Editing a nanobody against a multidrug transporter activation protein

The target is the multidrug transporter activation protein from Solibacillus, possibly a single domain of it: MYSIGEFSKKTGITIRTLRYYGEKGLLKPARISEGGQRYYNDANIITVQKIVTFKYLDYSLEEIKELLKKDDSLLQSLEHQKLQLLKKKKQLEQMLATIDTAIHIHQGNIAVDSTTLLLVIHSLLTEDAQKDYLRQYISEPLIERIYNFLDINFIEINRRYIESLHEIKQAYQAPPEDTMLKELIERLFSIIPQELTKSIAQEFEKHATVDFDNWLFAIPLTSEEENWLLEQAARLNILEEVIT

The starting nanobody, numbered sequentially along its chain like the target, is: EVQLVESGGGLVQPGGSLRLSCAASGRTSDIGFMAWFRQAPGQEREFVAGIRSKGDLPLYADSVRGRFTNSRDNSKNTLYLQMNSLRAEDTAVYYCAASDSDSLLALLIFIKLLYWGQGTLVTVSS

Predicted complex (target, then binder):
């Protein structure tokens, strides 16, 4: 039998956390004295070892509670959890590559706007929600084509996006001549192949309205910068499409 | 589908005025951006003026700023272009264009100007 203090030292779990596990029904003390003191046994050590392992595997406390009750469902749960962990690994690798890109640009004496960097990372975190949103408007095969293109070309696309937004923000402050400005704007819009954007537009045309979700698809421009960019794109005939 | 019908074109003397209208019909409830373009013979089509349903800032090409005024009646889905101090170089076919969205991302990447009218001719001549 261990007191809560002895058990905390033995397991490396804080007293606060042990009380919390008790409150949530994950870890029941072996005995509670008349004074309300909690005591733990060797079976409680095994339970904590399981809890620590499940938390390391990124299970929620609710999931852990169910797994502790139903030992026979573990293998089915592990297959699902492996897919979730692989997804998280991919997101972490993309976040690191995004950070490396920003560091490299900064070392090349180009300032990286912090809002742009954070919105690129936010976009990686919201990828599933983006796909769910797009399912309202476009087919699953087209969604897969878009995101496969983004995954395969991730480093180049992020570099071009960050650099292009930096150049656009500088052009807002000090506009270059029209030929240069047109090239800058067209470079931003060509990051995604025109055949993909045409396919997306064709499927969006089937819908009476398209509400673009600013939370999922934010552009790191102020309202003034957005209005200016739209004016220049219209003036330079970049918005024009031959449709009749 | 959205259909755009321009009207108000015609023959006018230099220094004169015309008012163009662009009436939208069909699925008009969510038209977000409307614009005027013009094309003179042998020239590329060029932007003249535009307006967003959400944006308060009308857009003008430099060549028409101060002479042309655009406005929009969202209740009628009608775009107007008041053209004052007309010059010979304003002679062109004027086209109305519209998009379902005034989101910058949608306009620039996914949903470009999707609907075009047939055009109305403006001739500025002595």
């Amino acid at each position: 039998m261990y007191s809560i203090g002895e058990f905390s030292k033995k397991t490396g779990i804080t007293i606060r956390t042990l009380r919390y596990y008790g409150e949530k029904g994950l870890l029941k003390p072996a005995r509670i004295s008349e004074g309300g003191q909690r005591y733990y046994n060797d079976a409680n050590i095994i339970t904590v070892q399981k809890i620590v392992t499940f938390k390391y595997l990124d299970y929620s406390l609710e999931e852990i509670k169910e797994l502790l009750k139903k030992d026979d469902s573990l293998l089915q749960s592990l297959e699902h959890q492996k897919l979730q962990l692989l997804k998280k690994k991919k997101q972490l690798e993309q976040m690191l590559a995004t950070i490396d890109t920003a560091i490299h640009i900064h070392q090349g004496n180009i300032a990286v706007d912090s809002t742009t960097l954070l919105l690129v990372i936010h976009s990686l975190l919201t990828e599933d929600a983006q796909k769910d949103y797009l399912r309202q408007y476009i087919s699953e095969p087209l969604i897969e084509r878009i995101y496969n293109f983004l995954d395969i070309n991730f480093i180049e696309i992020n570099r071009r996006y960050i650099e292009s937004l930096h150049e656009i923000k500088q052009a807002y402050q000090a506009p270059p001549e029209d030929t240069m400005l047109k090239e800058l704007i067209e470079r931003l819009f060509s990051i995604i192949p025109q055949e993909l954007t045409k396919s997306i537009a064709q499927e969006f045309e089937k819908h009476a309205t398209v509400d673009f979700d600013n939370w999922l698809f934010a552009i790191p421009l102020t309202s003034e910068e957005e209005n200016w960019l739209l004016e220049q794109a219209a003036r330079l005939n970049i918005l024009e499409e031959v449709i009749t | 589908e959205v259909q755009l019908v321009e009207s108000g074109g015609g023959l006018v003397q230099p220094g004169g005025s015309l008012r163009l209208s662009c009436a939208a019909s069909g699925r008009t409830s969510d038209i977000g951006f409307m614009a005027w373009f013009r094309q003179a013979p042998g020239q590329e089509r060029e932007f003249v003026a535009g307006i967003r349903s959400k944006g308060d800032l009308p857009l003008y090409a430099d060549s028409v700023r101060g002479r042309f005024t655009n406005s929009r009646d969202n209740s009628k889905n009608t775009l107007y272009l008041q053209m004052n101090s007309l010059r010979a170089e304003d002679t062109a076919v004027y086209y109305c264009a519209a998009s379902d969205s005034d989101s910058l991302l949608a306009l620039l990447i996914f949903i470009k100007l999707l609907y075009w009218g047939q055009g109305t001719l403006v001739t500025v001549s002595s």

All structures and binding changes here are computed predictions, not laboratory measurements.

We begin with F33T in the nanobody's CDR1 loop, plus S101A and L113D in CDR3. This design ranks lower than the start. Neither has a reliable pose, so contacts cannot tell us why, and the start remains our reference, the best design so far.

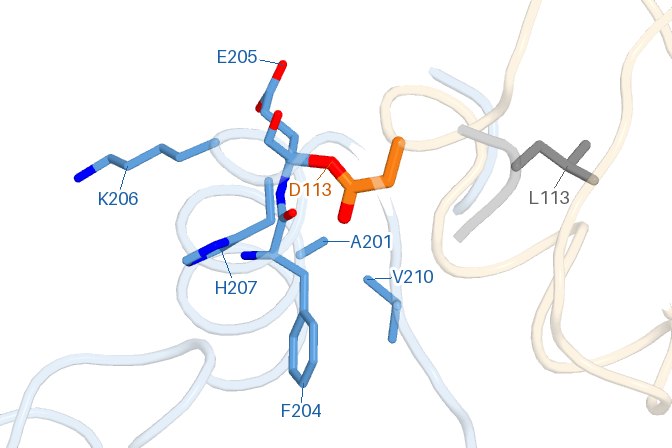
L113D near target A201, F204 and E205, with the old binder overlaid on the new pose, the old side chain gray, the new one orange and the target blue. Throughout, dashed lines are the polar contacts of just the one model drawn; some don't hold up in repeat predictions, and the text doesn't count them.

Next come D100N and I111P, both in CDR3. Together they are predicted to strengthen binding, and this becomes the reference. A credible pose now appears, with N100 brushing the target around F204 and V210, while P111 makes no lasting contact. Removing a charge or stiffening the loop may help CDR3 settle, but we cannot separate the two.

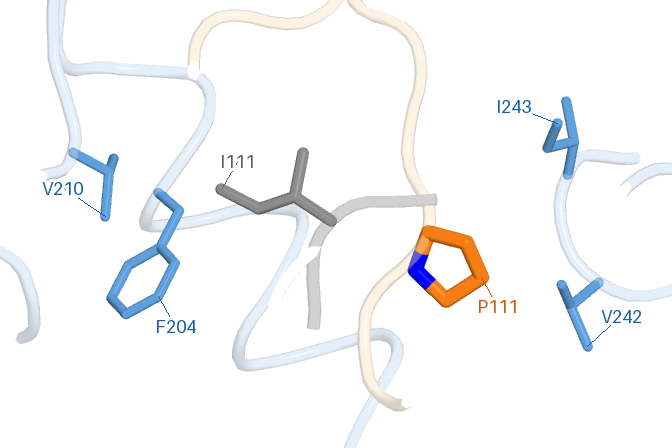
I111P with target F204, V210, V242 and I243.

Now take F33L with the CDR3 edit L105Y. The design ranks far lower and has no dependable pose. In the reference, L105 sits against a hydrophobic patch of target F212, F217 and I219, while F33 has no consistent contact. It is tempting to blame the larger tyrosine, but either edit could be responsible.

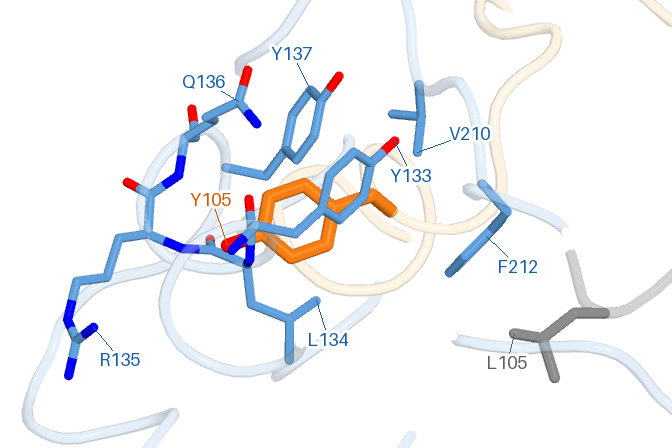
L105Y overlaid on the reference pose, with target L134, Y137, V210 and F212.

Combining F33L and L105Y with S103N also ranks far below the reference. The nanobody's S103 lies against target F212, the same ring that L105 uses. An asparagine there does not rescue the pair, and the pose is again uncertain.

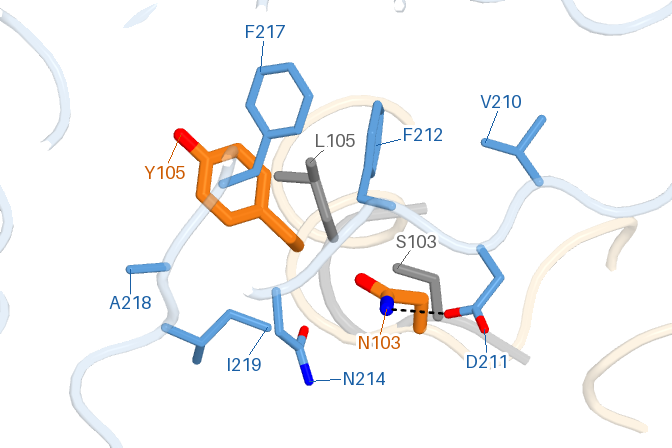
L105Y and S103N with target F212, N214, F217 and I219.

We try L57R in CDR2 with L104R and L108N in CDR3, and predicted binding weakens sharply. In the reference, L57 touches target N227, L104 meets I219, E226 and L230, and L108 meets F189 and L229. Putting charged or polar groups on these largely oily surfaces plausibly explains why no clear pose survives, though the cost cannot be divided among the edits.

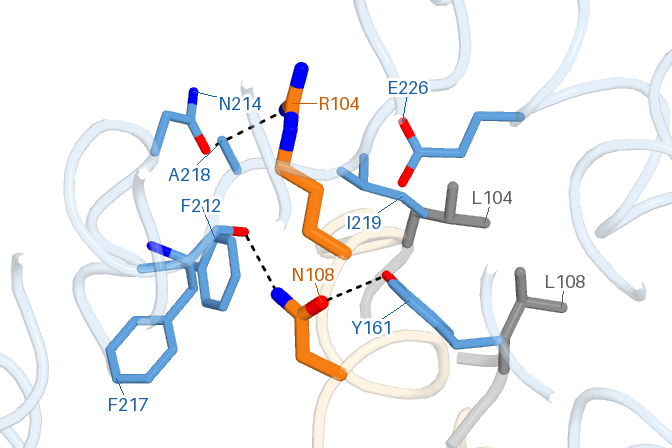
L104R and L108N with target F212, F217, I219 and E226.

D56G, in CDR2, leaves the ranking essentially unchanged. The aspartate has no regular partner. The glycine grazes target N227, while the nanobody's neighboring L57 loses its hold on that residue. We keep the reference.

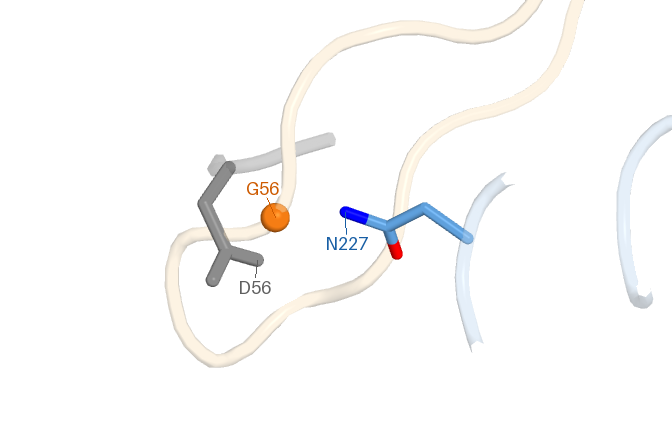
D56G near target N227, with the old binder overlaid on the new pose.

D30S in CDR1 with K112G in CDR3 also ranks level with the reference, which stays. The nanobody gives up D30's packing on target A208 and K112's salt bridge to target E205, and the smaller replacements only skim the surface. That salt bridge appears dispensable, perhaps because water competes well for exposed charges.

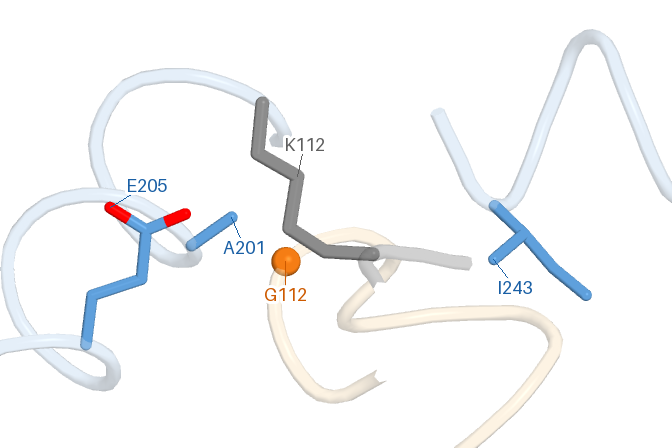
K112G with target A201, E205 and I243.

F33L and S103N, this time with L105 intact, are predicted to impair binding. N103 still rests on target F212, but the pose moves. The nanobody's L104 gains a backbone hydrogen bond to target E226, while its L107 and L108 leave target L230 and L229, and K112 loses its salt bridge. The lost packing may outweigh the new bond.

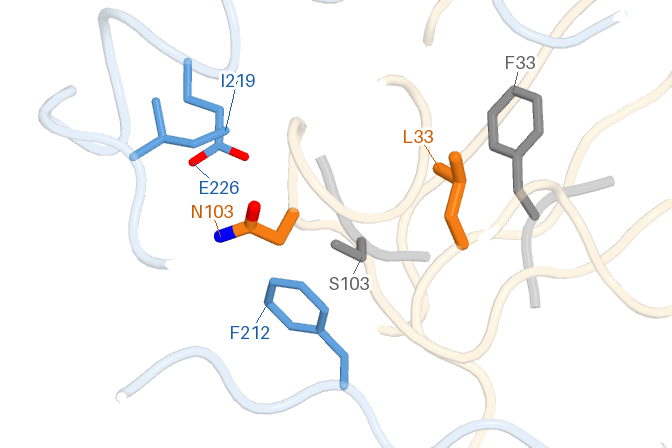
S103N and F33L, with target F212, I219 and E226.

Two leucines become phenylalanines in L59F, in CDR2, and L105F. The result ranks lower. F59 extends the leucine's contact with target L230 and E231 to A234 and L239, but in the shifted pose F105 keeps only target I219, losing F212 and F217. The nanobody's D30 also ends up near target D211, a like charge. Bigger side chains need not mean a better fit overall.

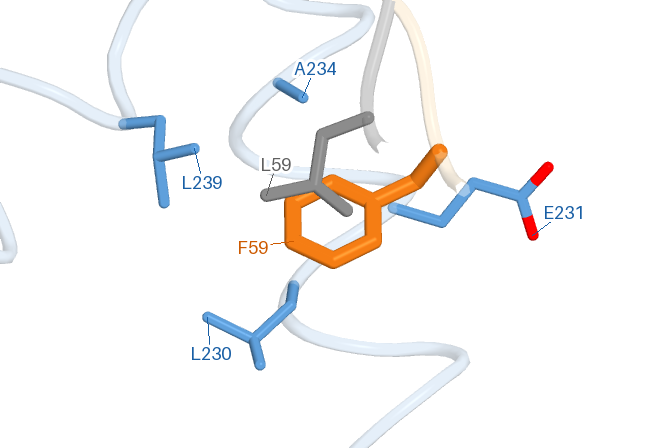
L59F with target L230, E231, A234 and L239.

The CDR3 pair N100L and L114K makes no real difference to predicted binding, so neither is kept. L100, like the asparagine, only brushes the target. K114 forms a salt bridge with target E205, where the leucine merely packed, but K112 loses its own. One lysine seems simply to take over from the other.

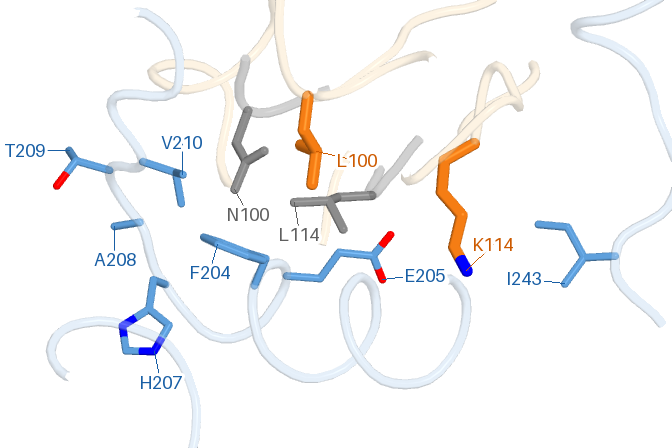
N100L and L114K with target F204, E205, H207 and V210.

Now F33L by itself: it ranks lower, and the pose becomes unreliable. Since F33 has no steady partner on the target, the contacts do not explain this. The ring may support the nanobody's own loops. This edit could therefore account for part of the earlier losses in designs that carry it.

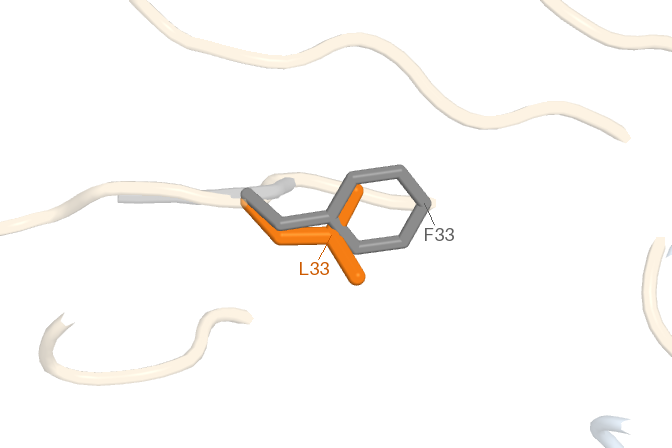
F33L overlaid on the reference pose, with no target residue close enough to draw.

With F110K, K112Y and L114K, all in CDR3, the ranking holds about steady and the reference stands. F110 packs against target T197, I200 and F212. In the rearranged pose, K110 instead lies along target F189 and I238, hydrogen bonding to the backbone of I238. Y112 moves to target E241, and K114 takes the salt bridge with E205. The new contacts seem to offset those lost.

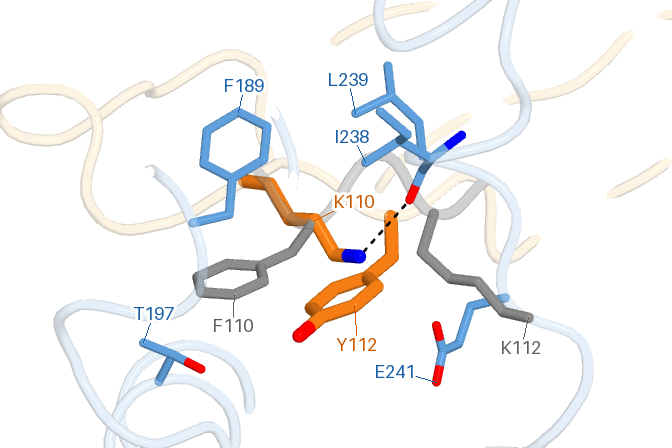
F110K and K112Y near target F189, I238 and E241, with the old binder overlaid on the new pose.

R52E in CDR2 with L105W is predicted to weaken binding, and leaves no trustworthy pose. R52 only grazes target N227, but a glutamate there could be repelled by the target's nearby E226 and E231. Tryptophan might also crowd the patch that L105 occupies. Either explanation remains possible.

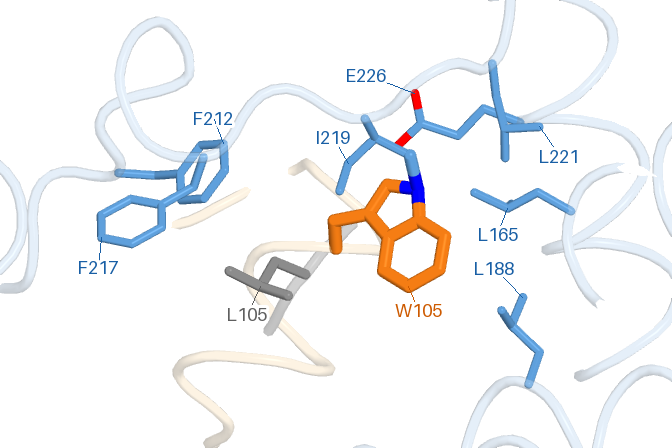
L105W with target F212, F217, I219 and L221.

Next we make R52K and S53G in CDR2, and restore the original isoleucine with P111I. This design ranks higher and becomes the reference. K52 hydrogen bonds to target N227, and I111 packs on target V210, where proline offered nothing steady. G53, like the serine, stays clear. As the pose shifts, the nanobody's R27 hydrogen bonds to target T209, and its framework residues F37 and F47 reach target T244 and L239. The wider footprint may explain the gain, which belongs to the edits as a group.

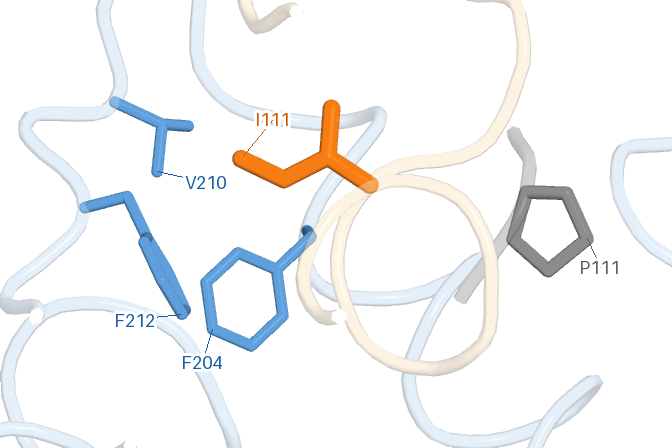
P111I near target F204, V210 and F212, with the old binder overlaid on the new pose.

On this background we try L57S, L59Y and L114F. The design ranks much lower, with no convincing pose. The reference's leucines rest on the target, L57 on N227, L59 on L230 and E231, and L114 on E205. Shrinking the first and enlarging the others may spoil that fit, but no single edit can be blamed.

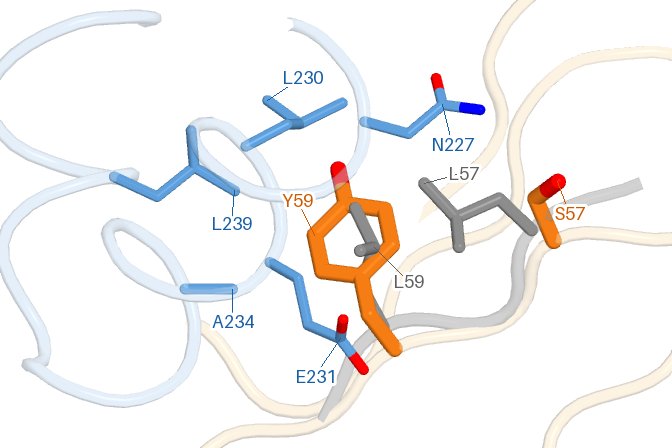
L59Y and L57S overlaid on the reference pose, with target N227, L230, E231 and L239.

We return to L105Y, now alone. It is predicted to improve binding, and we carry it forward. Tyrosine covers the same target residues as leucine: F212, F217, A218 and I219. Further along CDR3, I109 gains packing on target I192, and F110 forms a backbone hydrogen bond with target A201, suggesting a better seated loop. So the patch can accept a ring. The earlier losses with tyrosine may reflect F33L or the different background.

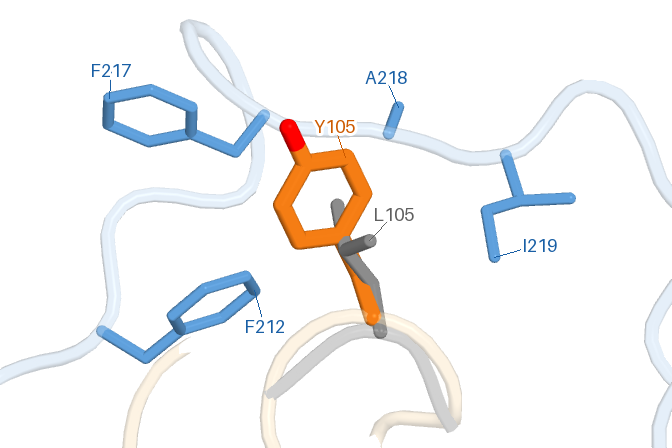
L105Y with target F212, F217, A218 and I219.

Then come Y105M and L108I, which together rank higher than the tyrosine design and give a new reference. M105 keeps target F212 and I219 but gives up F217 and A218, while I108 meets target F189 and V242 just as leucine did. Flexible methionine and branched isoleucine may fit more comfortably, but the contacts, which thin out, do not explain the gain.

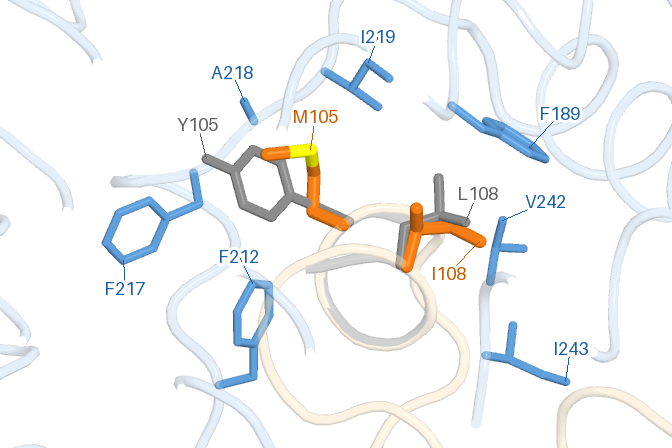
Y105M and L108I with target F189, F212, I219 and V242.

That design is the best overall. It ranks far above the start, has a confidently predicted interface, and carries R52K, S53G, D100N, L105M and L108I: EVQLVESGGGLVQPGGSLRLSCAASGRTSDIGFMAWFRQAPGQEREFVAGIKGKGDLPLYADSVRGRFTNSRDNSKNTLYLQMNSLRAEDTAVYYCAASNSDSLMALIIFIKLLYWGQGTLVTVSS

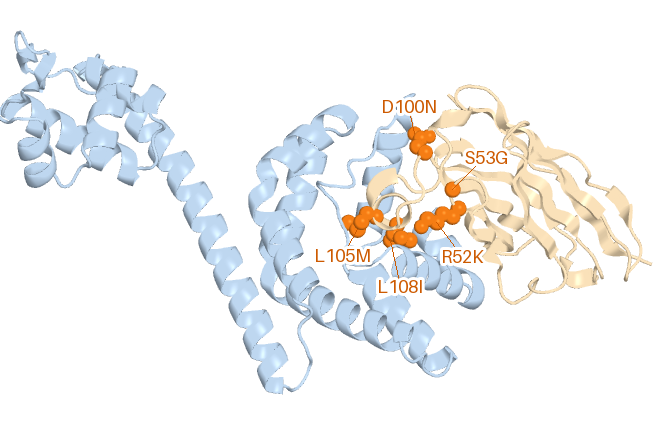
The final complex, with the target pale blue, the nanobody pale orange and side chains that differ from the start as orange spheres.

What does this target want? The predictions favor a hydrophobic CDR3. The nanobody's L104 and I108 cover target F189, I109 meets I192, and M105, F110 and I111 gather around target F212, with F110 also reaching I200, F204 and F217. Position 105 accepts leucine, tyrosine or methionine, with methionine favored alongside I108. Position 110 tolerates lysine in one rearranged design, without gain.

Around that core, the predictions favor K52 hydrogen bonding to target N227 and leucines at 57 and 59 against the helix bearing target E231. The framework contributes too, through F37 and F47 near the target's C terminus, a salt bridge from R45 to target E240, and backbone bonds from Y60 and D62 to target R235.

The predictions argue against replacing the nanobody's F33 with leucine, even though it makes no steady contact. Less certainly, because these edits come in groups, they disfavor charged or polar residues at 104 and 108, glutamate at 52, and aromatic rings at 59. Removing or swapping the salt bridge to target E205 makes little predicted difference, so the hydrophobic fit deserves attention first.